The target is a DUF5069 domain-containing protein from unclassified Cyanobacteriota, possibly just one domain of it: MSPTSPREGTETVAGIGWMARMIDKARLDAQGELAQFDLVYPCPMDRRLLEQLGIDGPAFQQVVLANETDEAIVAELQSRNLLPA

The starting binder is a nanobody, numbered sequentially rather than by an antibody scheme: QVQLQESGGGLVQAGGSLRLSCAASGNISIFYRVGWYRQAPGKEREFVAGIEVIRTKYADSVKGRFTISRDNAKNTVYLQMNSLKPEDTAVYYCAAAGFDDEDTYWGQGTQVTVSS

The predicted pose of the binder on its target:
């Protein structure tokens, strides 16, 4: 399937803004497909969210790649005590 | 441009309660931090309470008495103020910081006056 652009920064995952967009950016970046959208991972906005989650860009990307759905990503972050249960 | 509007201030007797509201013109979920600050006459503006992505923070002087919360559906952040004291008298400001590099957005403030 052809890649689609990352979701908008206003779309939430687990009630968290920017999270949907950062998930998509991490996945596209790992596939070498993010630059076509004139985007980089992590950008300054990603870094702000990563800091508040307590995880760095590469580690967050690994969580994203290991989990096919937003729900699974949230569950993994919760298991690491980076998001509340 | 996002606009913030505070409401809910007023005159209240010591020991009383007020709930402040901060309504945003845009989606508040795009802010990594929304908070309340206050400024009494002749004093510097000070932090009161803040809500971040997953954490809430409180100034020591208000812990246990004030509660910050967020209602994303209403684009509103609340400050529930209980057990009010005369020293809580101030203009209360809502402030928000977005995930982008833009400056902090401030409301115009709402006066809270606590009489003894």
């Amino acid at each position: 399937m052809s890649p689609t652009s990352p979701r908008e920064g206003t779309e939430t995952v687990a009630g968290i803004g920017w999270m949907a967009r950062m998930i998509d950016k991490a996945r596209l970046d790992a596939q070498g497909e993010l630059a076509q959208f004139d985007l980089v991972y992590p950008c300054p906005m990603d870094r702000r969210l990563l800091e508040q989650l307590g995880i760095d860009g590469p580690a967050f990307q690994q969580v994203v790649l290991a989990n096919e759905t937003d729900e699974a990503i949230v569950a993994e972050l919760q298991s690491r005590n980076l998001l509340p249960a | 441009q996002v606009q913030l509007q505070e409401s809910g201030g007023g005159l209240v007797q010591a020991g009383g309660s007020l709930r402040l509201s901060c309504a945003a013109s845009g989606n508040i979920s795009i802010f990594y931090r929304v908070g309340w600050y206050r400024q009494a006459p002749g004093k510097e503006r000070e932090f009161v309470a803040g809500i971040e992505v997953i954490r809430t923070k409180y100034a020591d002087s208000v812990k246990g008495r004030f509660t910050i919360s967020r209602d994303n559906a209403k684009n509103t952040v609340y400050l529930q103020m209980n057990s009010l004291k005369p020293e809580d008298t101030a203009v209360y400001y809502c402030a928000a910081a977005g995930f982008d590099d833009e400056d902090t957005y401030w409301g115009q403030g709402t006066q809270v006056t606590v009489s003894s």

The site combines target loop residues, including T10, I16, G17 and W18, with helical residues, including M45, R48, L49 and Q52. The binder approaches with all three of its binding loops, CDR1, CDR2 and CDR3. Every structure and outcome here is computed, not measured. All substitutions are in the binder, and each candidate is built on and compared with the running best, initially the starting design.

Binder I54, in CDR2, grazes target Q52, L82, L83 and P84. What does I54H do?

Result: The candidate ranks worse and has no reliable pose. A polar ring may suit these mostly nonpolar neighbours less well than isoleucine does.

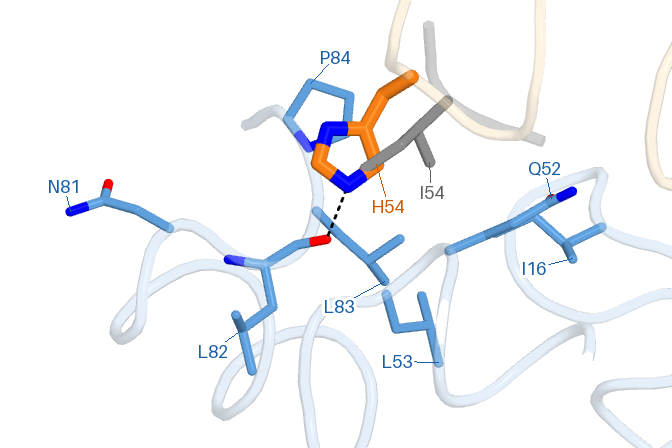
I54H near target Q52, L82, L83 and P84, with the old side chain gray, the new one orange and target residues blue. Only one of the repeated predictions is pictured each time, with dashes for its possible hydrogen bonds; the text goes by what most predictions agree on, which may be fewer bonds.

In CDR1, binder I30 rests on target T10, while binder Y32 lies against target R48 and Q52 and makes a backbone hydrogen bond to the latter. In CDR3, G98 makes a backbone hydrogen bond to target R48, and D100 brushes target M45 and R48. How do I30S, Y32E, G98D and D100T fare together?

Result: The ranking is about level, so the starting design stays. Binder E32 forms a salt bridge with target R48, and binder S29 gains a backbone hydrogen bond with target G17, but binder D98 has no steady contact. Gains and losses may cancel.

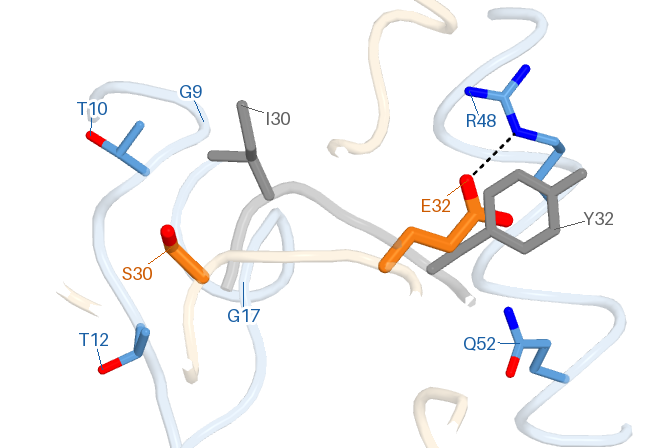
Y32E and I30S near target T10, G17, R48 and Q52.

Binder V53, in CDR2, sits against target I16, L49 and Q52, with a backbone hydrogen bond to the last. What follows from V53H?

Result: It ranks worse, with an uncertain pose. Histidine is probably too large or polar for the space beside target I16 and L49.

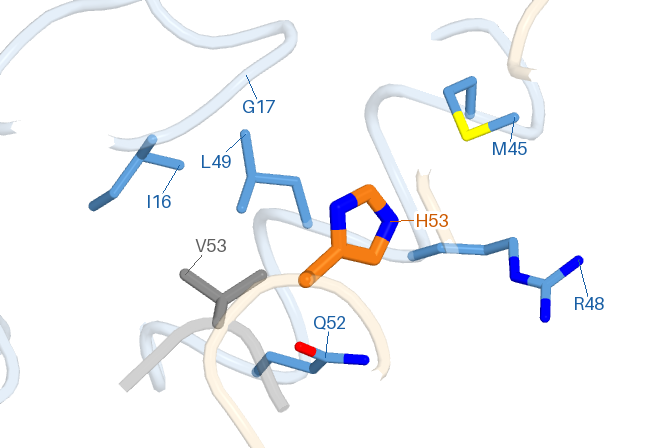
V53H near target I16, L49 and Q52.

Binder S29 skims target T10, T12 and G17, and binder D101 skims target R48. Binder F99 lies on target W18 and L49, its backbone bonded to target R48, and binder I54 retains its light contacts. What about S29I, I54W, F99W and D101E combined?

Result: The combination ranks worse and yields no dependable pose. Four larger side chains may crowd the interface, but none can be singled out.

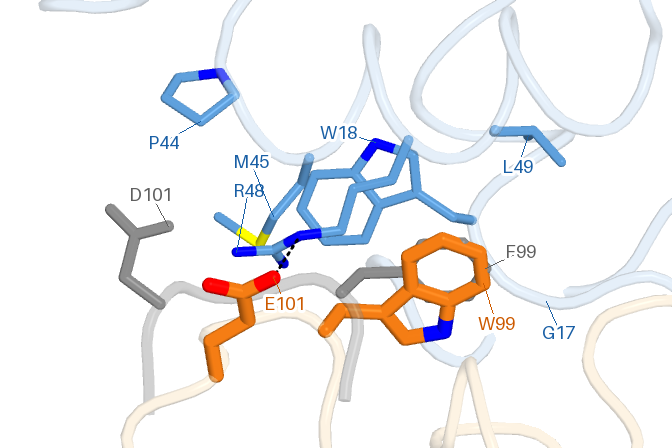
F99W and D101E near target W18, M45, R48 and L49.

Binder I30 rests on target T10. How does I30S do alone?

Result: It ranks better and becomes the running best. Serine still contacts target T10, and binder S29 gains a backbone-to-backbone hydrogen bond with target G17. Binder Y32 and E52 also shift to new hydrogen bonds with target Q52. The smaller residue may let CDR1 settle closer.

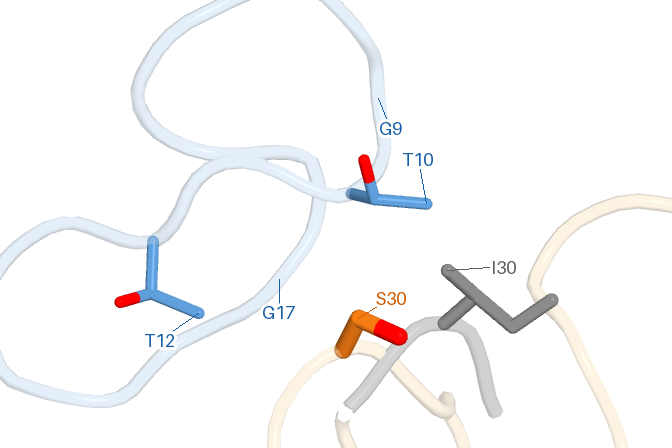
I30S near target T10 and G17.

Binder F99 now contacts target G17, W18, M45 and L49, and its backbone bonds to target R48. What is the effect of F99A?

Result: The ranking is far worse, and no convincing pose emerges. A methyl group presumably cannot fill the hydrophobic space that the ring occupies.

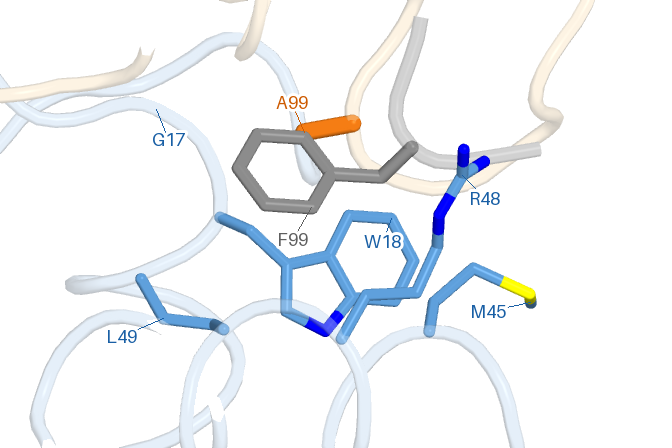
F99A, laid onto the earlier design's pose, near target W18, M45 and L49.

Binder D100 only brushes target M45 and R48. How does D100S compare?

Result: This candidate ranks worse. Serine makes the same faint contacts, so these explain little, though losing a negative charge near the target's arginine may matter.

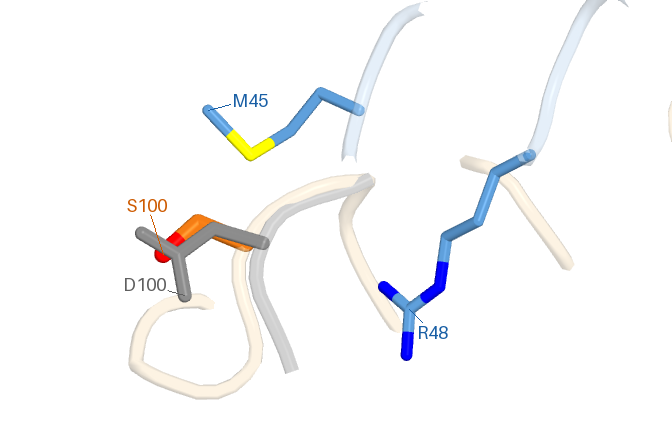
D100S near target M45 and R48.

Binder R55, in CDR2, forms a salt bridge with target E51. What happens with R55Q?

Result: It ranks far worse, without a trustworthy pose. Glutamine is shorter and neutral, so the likely cost is arginine's reach and charge.

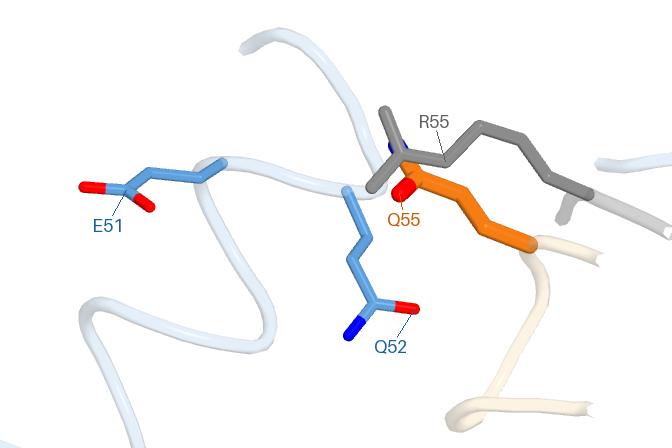
R55Q near target E51 and Q52.

Binder G98 meets target R48 through a backbone hydrogen bond. Where does G98L rank?

Result: It ranks worse. The bond survives, and binder D101 adds another to target R48, but binder S30 loses its contact with target T10 and binder Y32 no longer lies against target Q52. Leucine seems to shift the loops without finding a surface of its own.

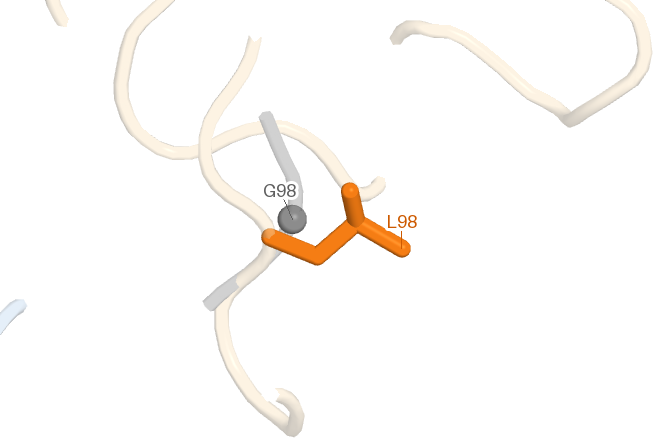
A close-up of G98L.

Binder E52, in CDR2, hydrogen-bonds to target Q52. What does E52Q change?

Result: The candidate ranks far worse, and its pose is unreliable. Glutamine is similar in size and can also form hydrogen bonds, so the contacts do not explain the drop.

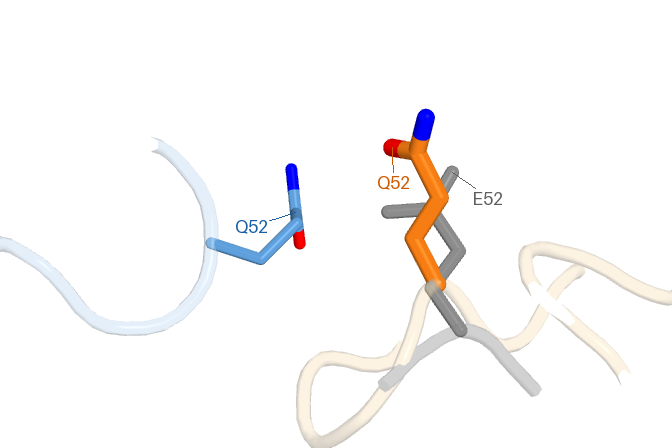
Binder E52Q beside target Q52.

Binder N27, in CDR1, lightly touches target T10 and T12. How does N27L fare?

Result: The ranking is far worse, with no well-defined pose. Such light contacts hardly account for this; asparagine may help shape the loop.

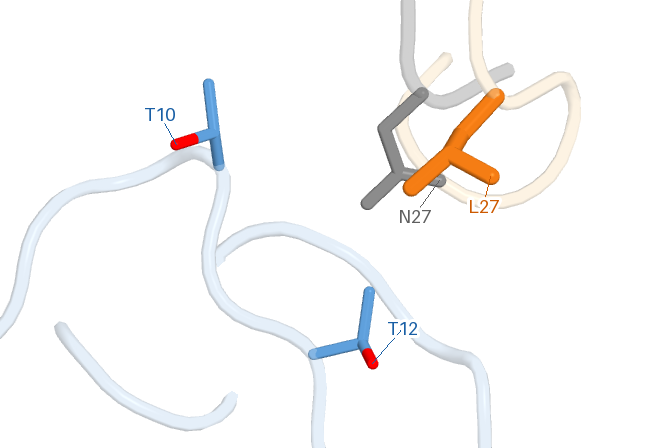
N27L near target T10 and T12.

Binder Y32 lies against target R48 and Q52 and hydrogen-bonds to the latter. What comes of Y32G?

Result: It ranks far worse and cannot be placed with confidence. Glycine probably fails because it has no side chain to reach the target helix, and it may also loosen CDR1.

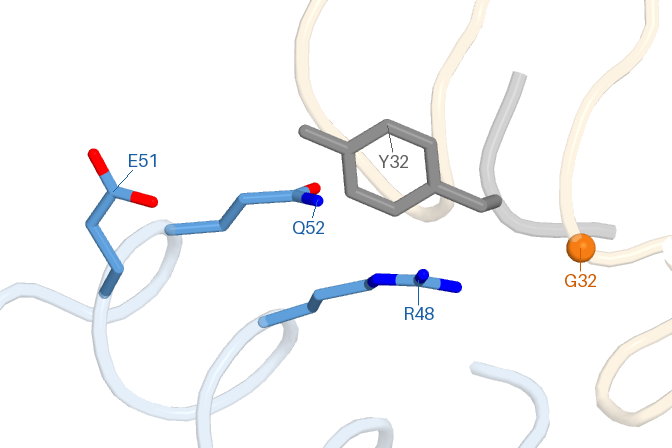
Y32G near target R48, E51 and Q52.

Binder S29 pairs its backbone with that of target G17. What does S29A do?

Result: Alanine ranks better and joins the running best. The backbone bond remains and no new contact explains the gain, though dropping a hydroxyl may make this snug spot easier to bury.

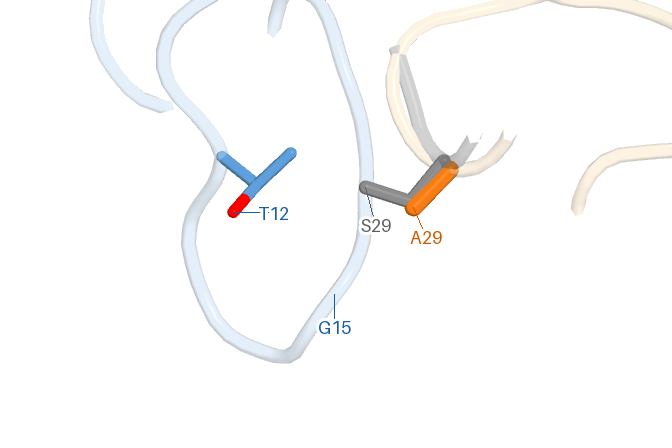
S29A near target T12 and G15.

Binder D101 now forms a salt bridge with target R48. How does D101E compare?

Result: This candidate ranks better and is carried forward. Glutamate keeps the charge but only grazes target R48. The contacts do not explain the gain, which suggests that this salt bridge is dispensable.

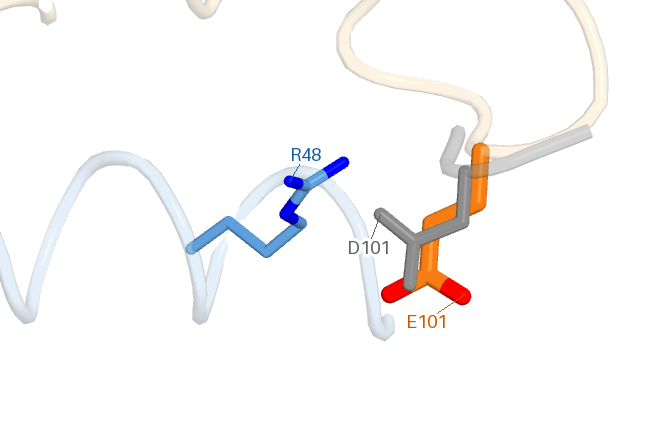
D101E near target R48.

Binder Y32 still contacts target R48 and Q52, and binder E101 grazes target R48. Binder E102 and T104, in CDR3, make no steady contact. What do Y32D, E101D, E102D and T104S do together?

Result: They rank far worse, leaving the pose in doubt. Aspartate at binder position 32 may be too short to reach the helix, and E101D reverses a gain, but the effects cannot be separated.

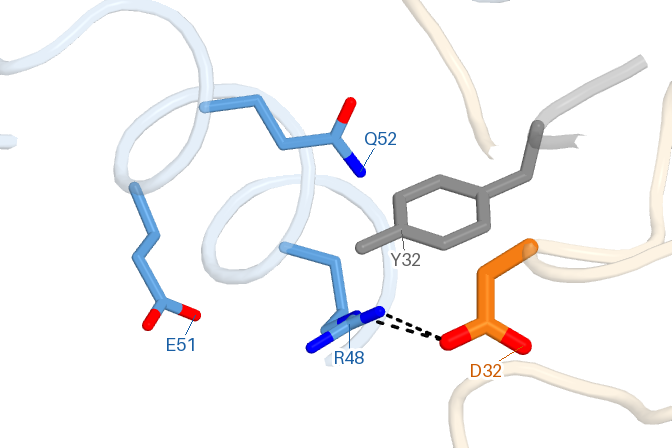
Y32D near target R48, E51 and Q52.

Binder D100 now rests against target M45. What is the effect of D100E?

Result: It ranks far worse. Glutamate lies on target W18 instead. Binder E52 and I54 gain contacts with target Q52 and L53 respectively, while binder Y32 stops lying against target Q52. The longer side chain may tilt the binder unfavorably in this background.

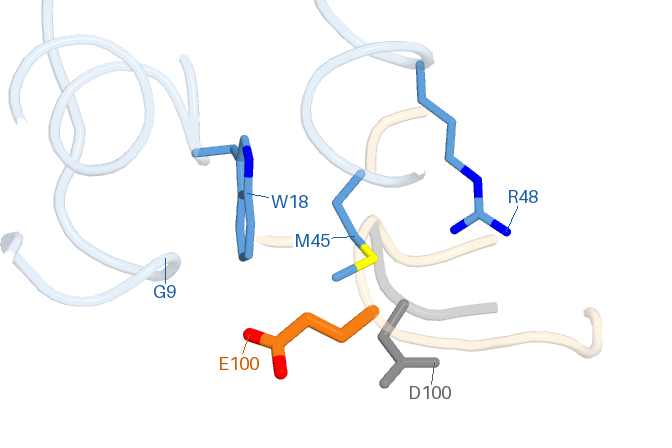
D100E near target W18, M45 and R48.

Binder Y32 contacts target R48 and Q52, and binder E52 bonds to target Q52. Binder F99 lies among target G17, W18, M45 and L49, and binder D100 on target M45. How do Y32E, E52I, F99W and D100E fare together?

Result: The set ranks better and becomes the running best. Binder E32 forms a salt bridge with target R48, and binder I52 lies against target Q52. Binder W99 keeps phenylalanine's contacts, also presses on target R48 and hydrogen-bonds to the backbone of target G17. Binder E100 rests on target W18. CDR2 shifts too: I54 takes over target I16 from V53, and R55 bonds to the backbone of target Q52. No single substitution can take the credit, and since D100E alone ranks far worse, context probably matters.

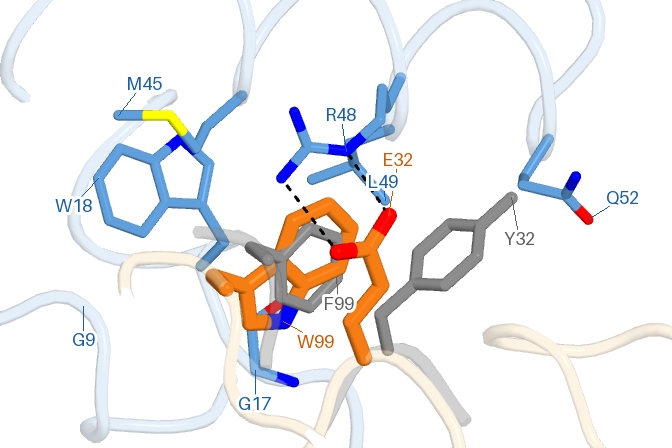
F99W and Y32E near target G17, W18, M45, R48 and L49.

Binder S30 rests on target T10. What follows from S30G?

Result: The candidate ranks worse. Glycine only skims target G9, T10, T12 and G17, although binder N27 gains a hydrogen bond to the backbone of target T10. With isoleucine and glycine both behind serine, a small side chain seems to fit best.

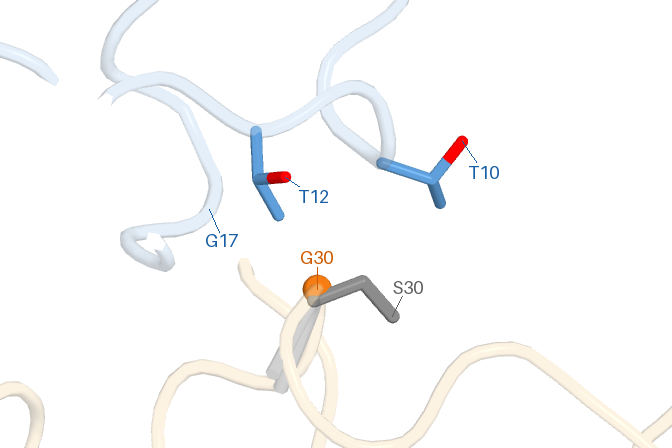
S30G near target T10, T12 and G17.

The best design overall carries S29A, I30S, Y32E, E52I, F99W, D100E and D101E. It ranks far better than the start and has a confidently predicted interface, although binder R33 sits near the like charge of target R48.

Its sequence is: QVQLQESGGGLVQAGGSLRLSCAASGNIASFERVGWYRQAPGKEREFVAGIIVIRTKYADSVKGRFTISRDNAKNTVYLQMNSLKPEDTAVYYCAAAGWEEEDTYWGQGTQVTVSS

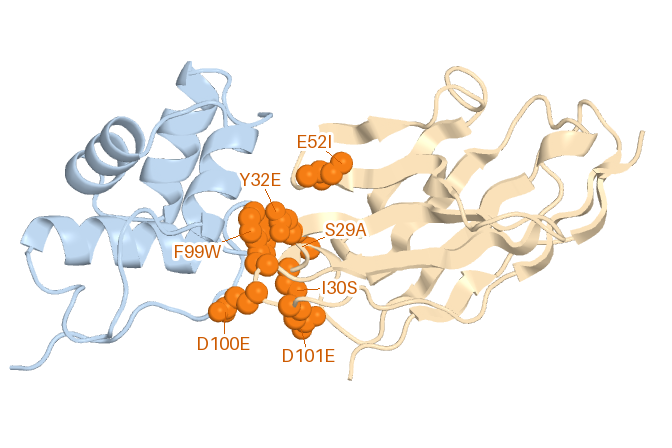
The final complex, with the target pale blue, the binder pale orange and side chains that differ from the start as orange spheres.

For this target, the predictions favor a large aromatic residue at binder position 99, set among target G17, W18, M45 and L49. They favor a side chain at binder position 32 long enough to reach target R48, either tyrosine or, in the final combination, glutamate. Small residues at binder positions 29 and 30 suit the target loop, with alanine's backbone bonded to target G17 and serine on target T10. In CDR2, they favor aliphatic residues at 53 and 54 and arginine at 55, facing target I16 and Q52. Binder N27, G98 and E101 are worth keeping, while I52 and E100 are supported only as part of their combination.

The predictions argue against stripping the side chain from binder positions 30, 32 or 99, and against histidine at 53 or 54, glutamine at 52 or 55, leucine at 27 or 98, and serine or an unaccompanied change to glutamate at 100.